# Minibinder mutants against Protein SlyX

The target was Protein SlyX from Gammaproteobacteria.

Target sequence: MSEERLNDLESRLAFQEIALQELSDEMASLQRLVEKQREQLALMARKLKSAQGSNIAGEHEETPPPHY

Starting binder: RRRRRRRIRRALIRILRILLRKIRAIRRIIRRGVERIEAVAEALEEAAGDADRRERRRRNRRYARLYKRLYKRAKELLEQIEYQIRIIELLLR

The two are predicted to dock like this:
Amino acid sequence: MSEERLNDLESRLAFQEIALQELSDEMASLQRLVEKQREQLALMARKLKSAQGSNIAGEHEETPPPHY
Amino acid sequence: RRRRRRRIRRALIRILRILLRKIRAIRRIIRRGVERIEAVAEALEEAAGDADRRERRRRNRRYARLYKRLYKRAKELLEQIEYQIRIIELLLR
Repeated sequence: MSEERLNDLESRLAFQEIALQELSDEMASLQRLVEKQREQLALMARKLKSAQGSNIAGEHEETPPPHY
Repeated sequence: RRRRRRRIRRALIRILRILLRKIRAIRRIIRRGVERIEAVAEALEEAAGDADRRERRRRNRRYARLYKRLYKRAKELLEQIEYQIRIIELLLR
């Protein structure tokens, strides 16, 4: 096995290891962002449900009707 | 009070649409990240090449494990984002 071939393979593997580390760091940052957005979504969903009133879609009318 | 509640509901819907745009932008970034990880996997297979590479096979196995773990994390993150998008779309119906 030639020394030149070993050096080339080691350089290509080192480049891929650097690429994997960079991608790992990026994915960790994105994970934190996605978790923050999940928390914002949960809060907005609760506020929207409160503003719509409970079970409006499940109970179509109030008893009594509003125009007595 | 009913007019105030309707006004608050409309404002929350506008905020949810803004959040949806942000989450869709993050989805694009994650998809590009997955594509880059897949490209690394192809490069690792090319570096492995044919024949006579016992030491290089040990090194490639280490990188393959790192790749698989990172790929799994990226795909799980993409699934989380797709779920968030579906929830917002349901709330906006």

All structures and outcomes here were computed, so every statement about binding rests on a predicted interface and none on a measurement.

## Around target Q16, L20 and L23

The first mutant was I23V/V40H/Y63A. In the binder's first helix, I23 had rested on target Q37 and V40 on target Q16 and L20; in the second, Y63 had contacted target L13 and hydrogen-bonded to E17. The combination was computed to be favorable and became the working design. H40 hydrogen-bonded to target Q16 and lay against A19, while V23 and A63 largely withdrew. Histidine's mix of polarity and flat surface may suit this spot, though its contribution was not isolated.

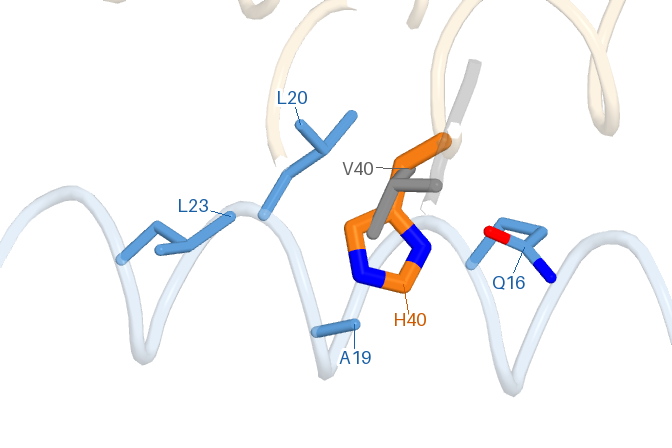
V40H beside target Q16, A19, L20 and L23, with the old side chain gray, the new one orange and target residues blue. Dashes in these pictures mark polar contacts in a single prediction; the text follows the consensus of the predictions, so the two can differ.

In R36G/Q84N/L90I, binder R36 had contacted target L23 and formed a salt bridge with E26. Binder Q84 had hydrogen-bonded to the target's V34 backbone and touched Q37, R38 and L41, while L90 had no lasting partner. This mutant was predicted to be severely damaging. The binder shifted, G36 only grazed target L20, and N84 kept R38 and L41 without the hydrogen bond. Glycine, which removes the side chain and tends to loosen helices, was a plausible culprit.

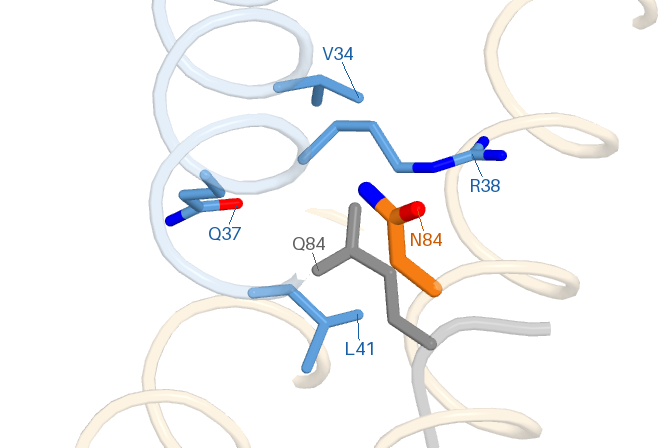
Q84N with target V34, Q37, R38 and L41.

## The surface from target L30 to L48

R5Y/L77T/L91F changed binder R5, which skimmed target S50 and A51; L77, which covered target L30, Q31 and V34; and L91, which met target A45 and L48. The result was computed to be highly unfavorable. No reliable binding arrangement emerged, so new contacts could not be read. Threonine may have been too small and polar to cover the hydrophobic patch under position 77.

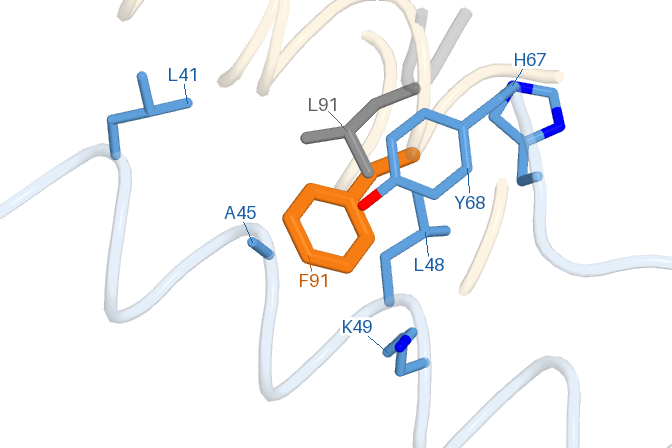
L91F laid onto the earlier design's pose, near target L41, A45, L48 and K49.

I26Y/Q84F put aromatic rings at binder I26, which had touched target L33, and Q84, which had contacted target V34, Q37, R38 and L41. The pair was predicted to be very damaging. The binder's placement became uncertain, perhaps because one or both rings crowded the target.

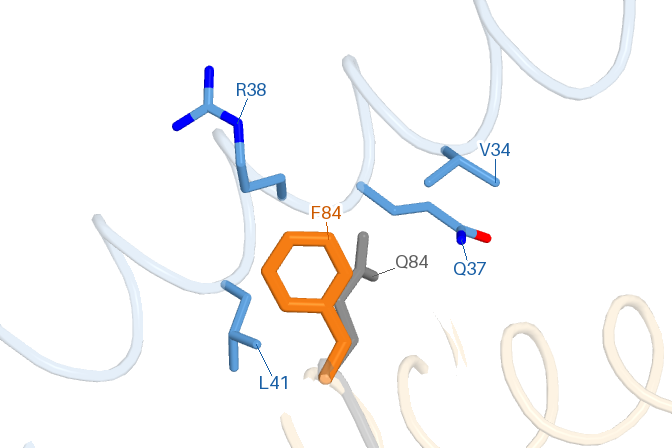
Q84F laid onto the earlier design's pose, among target V34, Q37, R38 and L41.

Next came R1H/I30V. Binder R1, at the chain's tip, had no consistent contact, and I30 only brushed target L30 and V34. These changes were predicted to be advantageous and were carried into the working design. H1 stayed free, but V30 settled against target L30. Binder I81 regained target V34, and binder R56 and R59 contacted target L13. The smaller valine may have let the helices seat better.

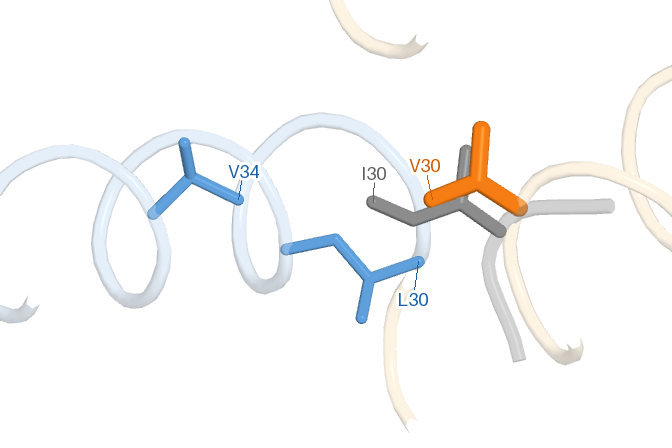
I30V next to target L30 and V34.

## Near target E26, Q37 and R38

I26T/Q84D replaced binder I26, on target L33, and Q84, on the target's V34 backbone, R38 and L41. The mutant was computed to be neutral and was not kept. T26 hydrogen-bonded to target Q37, and D84 formed a salt bridge with target R38. These gains may have been offset by lost contacts, including the V34 hydrogen bond and one between binder Q80 and target Q31.

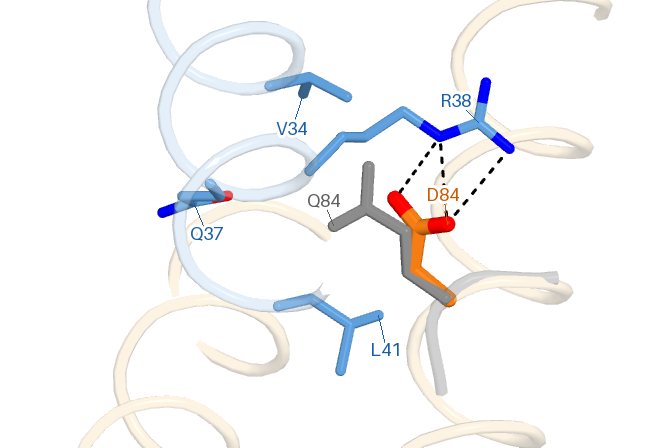
Q84D facing target V34, Q37, R38 and L41.

I26T/N60L again changed the binder's partner for target L33, along with N60, which grazed target L13. Both together were predicted to be tolerated, without displacing the working design. T26 held L33 while hydrogen-bonding to Q37, and L60 leaned on L13. Binder R56 lost L13, however, and H40 lost target F15 and A19, suggesting an even trade.

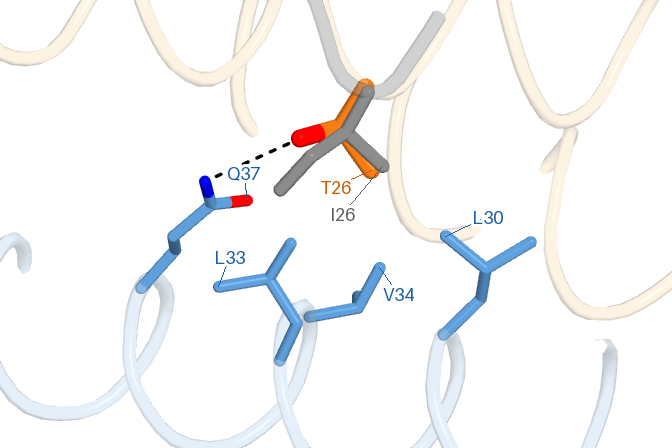
I26T with target L30, L33, V34 and Q37.

Before I29R/A43G/I81V, binder I29 lay on target L30, A43 brushed target Q16, and I81 met target V34. The computed effect was negligible, and the working design stood. G43 and V81 kept similar contacts. R29 retained L30 and paired with target E26, while binder R36 lost that salt bridge. One arginine had apparently substituted for another.

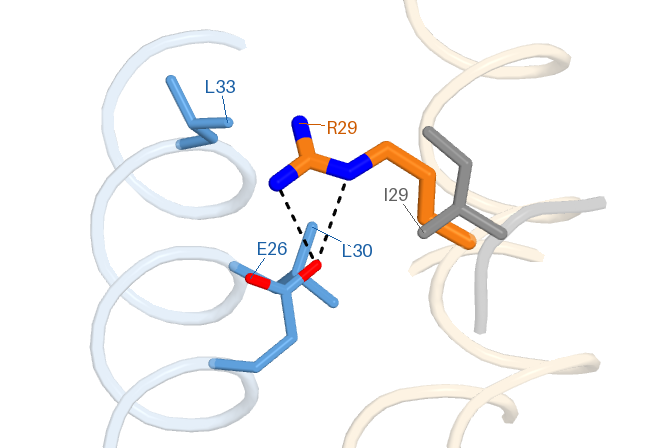
I29R near target E26, L30 and L33.

L12F/L77Q/Y83V altered binder L12, against target K47 and L48; L77, over target L30, Q31 and V34; and Y83, which hydrogen-bonded to the target's T63 backbone and lay on P64 and P65. The prediction was severely damaging, with no trustworthy complex. A polar residue at 77 had again accompanied a large loss, although the added ring at 12 or the missing one at 83 could also have been responsible.

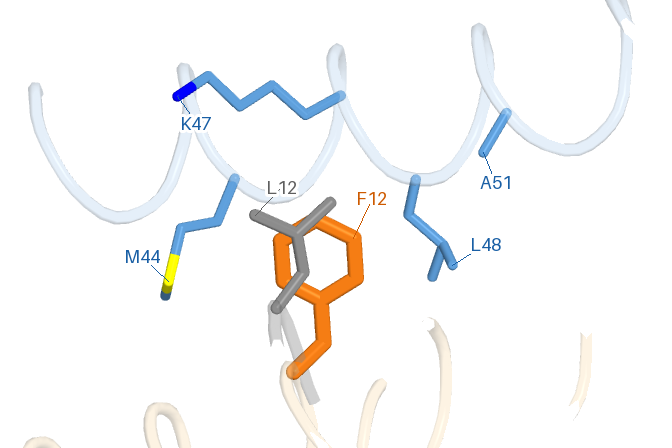
L12F beside target M44, K47, L48 and A51.

## Along the binder's second helix

In A63I/L66I/Q80A, binder A63 had skimmed target L20, L66 had rested on it, and Q80 had hydrogen-bonded to target Q31. The set was computed to be unfavorable. I63 reached target E17, but A80 lost contact, I66 nearly left L20, and binder Y67 lost its hydrogen bond to the L20 backbone. Loosening around L20 seemed the likelier cause, since the Q31 bond had vanished in I26T/Q84D without a net penalty.

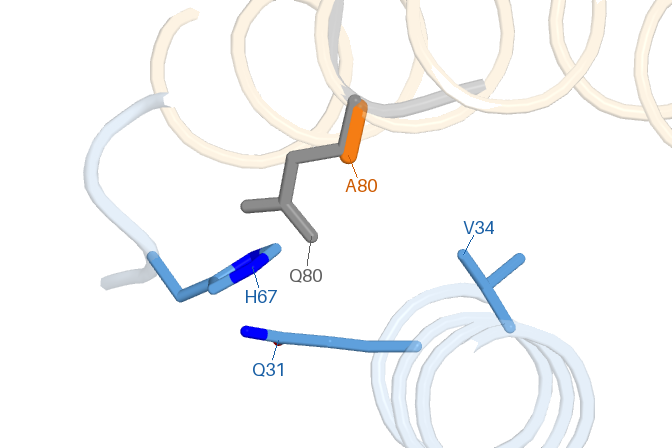
Q80A with target Q31, V34 and H67.

R9H/I88R changed binder R9, which contacted target L48 and Q52 and hydrogen-bonded to the A51 backbone, and I88, which sat on target L41. It was computed to be strongly unfavorable, leaving the binder without a dependable placement. Histidine may have lacked arginine's reach, and a charge at 88 would be expected to suit L41 poorly.

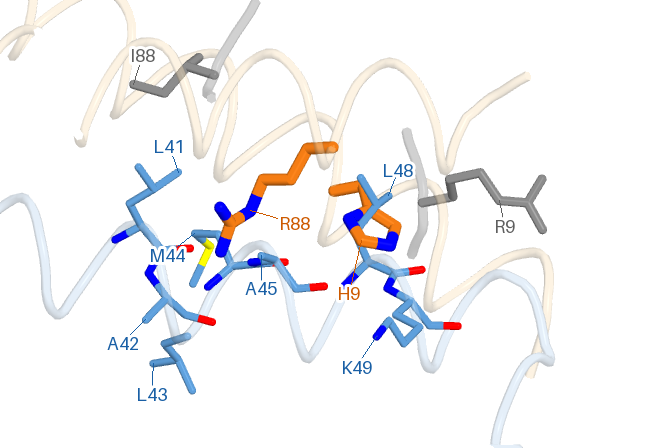
R9H/I88R laid onto the earlier design's pose, with target L41, M44, A45 and L48.

R59Y/I81L replaced binder R59, which formed salt bridges with target E10 and E17 and touched L13, and I81, on target V34. Heavy damage was predicted. Y59 kept L13 and L81 kept V34, but position 59 lost its salt bridges, and binder H40 and Y67 lost contacts with target Q16. Although binder R62 picked up E17, the acidic patch probably needed the charge at 59.

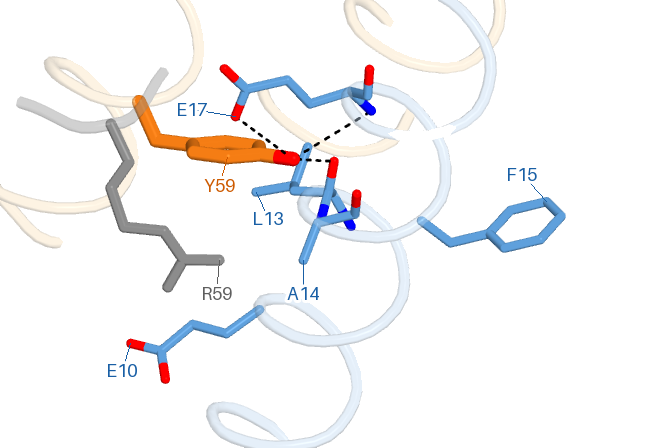
R59Y near target E10, L13 and E17.

R56E/Q84D placed acids at binder R56, previously paired with target E10 and touching L13, and Q84, previously on target V34, R38 and L41. This was predicted to be tolerated, with no gain to carry forward. E56 only skimmed the target, while D84 paired with R38 and binder D50 with target R12. Those salt bridges may have compensated, and the one from position 56 appeared dispensable.

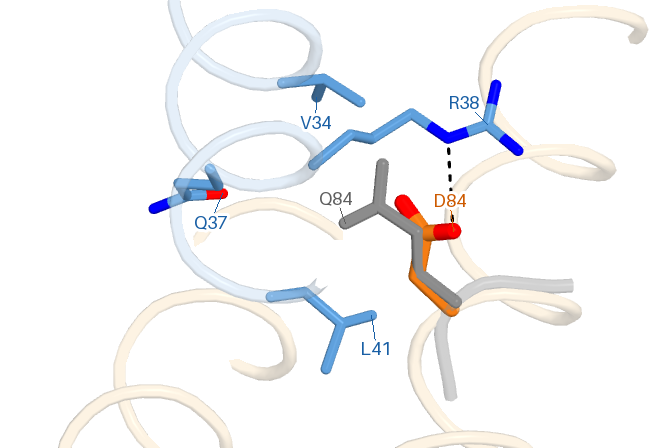
Q84D beside target V34, Q37, R38 and L41.

## Both binder helices and their connecting loop

I26T/R53D/L66P changed binder I26, on target L33; the loop residue R53, which grazed target L6; and L66, on target L20. The mutant was computed to be about level with the working design and was set aside. T26 again hydrogen-bonded to Q37, D53 made no lasting contact, and P66 still touched L20. Proline usually disrupts a helix, and the contacts did not explain why it passed here.

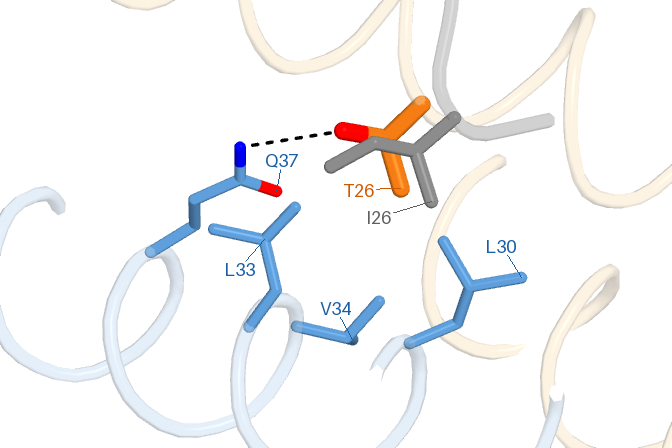
I26T among target L30, L33, V34 and Q37.

In I15F/N60M/Q84V, binder I15 had touched target M44, N60 had brushed target L13, and Q84 had contacted target V34, R38 and L41. The predicted effect was neutral, so the working design remained. The binder nevertheless docked differently, with F15 on target Q37, M60 on target M1 and L6, and V84 on target M27 and Q31. The result therefore said little about these side chains in the original arrangement.

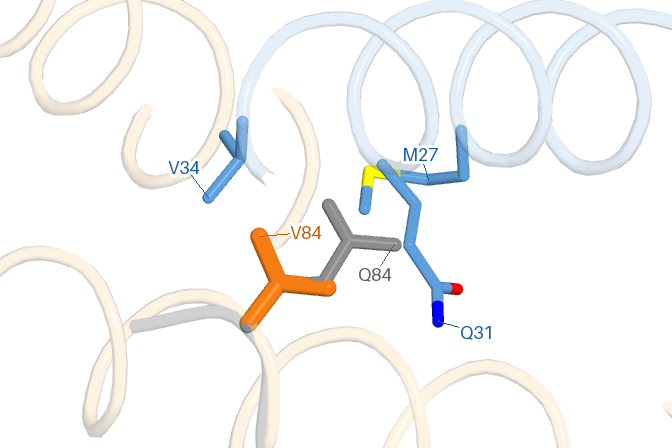
Q84V with target M27, Q31 and V34, the old binder laid onto the new pose.

R9L/I15F/R36I altered binder R9, on target L48, A51 and Q52; I15, on target M44; and R36, on target L23 and E26. The combination was computed to be very unfavorable. F15 kept M44, but L9 lost L48 and the A51 backbone bond, and I36 lost contact altogether. Each arginine had now been replaced in two badly affected mutants, suggesting that their length and polar tips mattered.

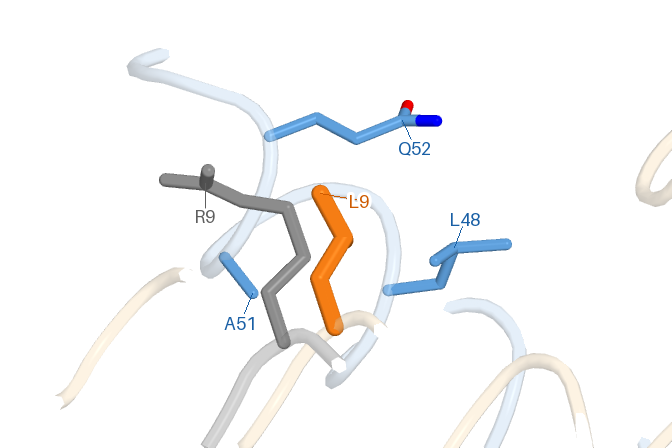
R9L next to target L48, A51 and Q52.

H40L/R56K/L70R changed binder H40, which lay on target F15 and A19 and hydrogen-bonded to Q16; R56, on target E10 and L13; and L70, across target L23, S24 and M27. It was predicted to be highly damaging. K56 kept the E10 salt bridge, L40 touched Q16 and L20 without a hydrogen bond, and R70 left its patch for L20. The changes at 40 and 70 were the likelier causes, since even glutamate had been tolerated at 56.

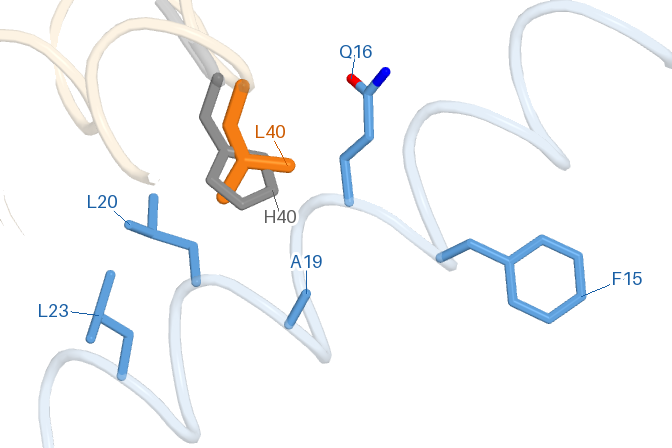
H40L with target F15, Q16, A19, L20 and L23.

## What the target favored

The best design carried R1H/I23V/I30V/V40H/Y63A. It was computed to be far more favorable than the start, with a confidently predicted interface.

Final binder: HRRRRRRIRRALIRILRILLRKVRAIRRIVRRGVERIEAHAEALEEAAGDADRRERRRRNRRAARLYKRLYKRAKELLEQIEYQIRIIELLLR

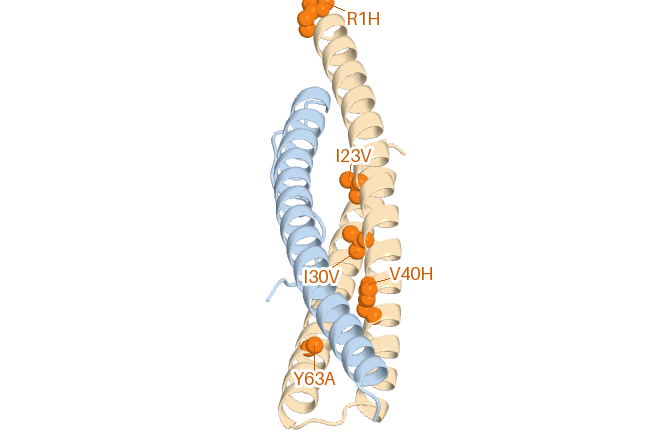
The final complex, with the target pale blue, the binder pale orange and side chains that differ from the start as orange spheres.

Because changes came in groups, preferences at single positions remained inferences. The predictions favored aliphatic side chains along the target's hydrophobic face: binder L12 on target L48, I15 and L16 on M44, V30 on L30, L70 on L23 and M27, L77 on L30 and V34, I87 and I88 on L41, and L91 on A45 and L48.

Around that face, they favored binder arginines at 9 for the target's A51 backbone, at 36 for L23 and E26, and at 59 for E10 and E17. Binder H40 suited target Q16, and Y67 supplied backbone hydrogen bonds at target Q16 and L20. There was room for threonine at 26, aspartate at 84 and glutamate at 56, though their mutants brought no predicted gain.

The predictions argued against polar or charged residues at binder positions 70, 77 and 88, against aromatic rings at 26 and 84 together, and against giving up R9, R36 or R59.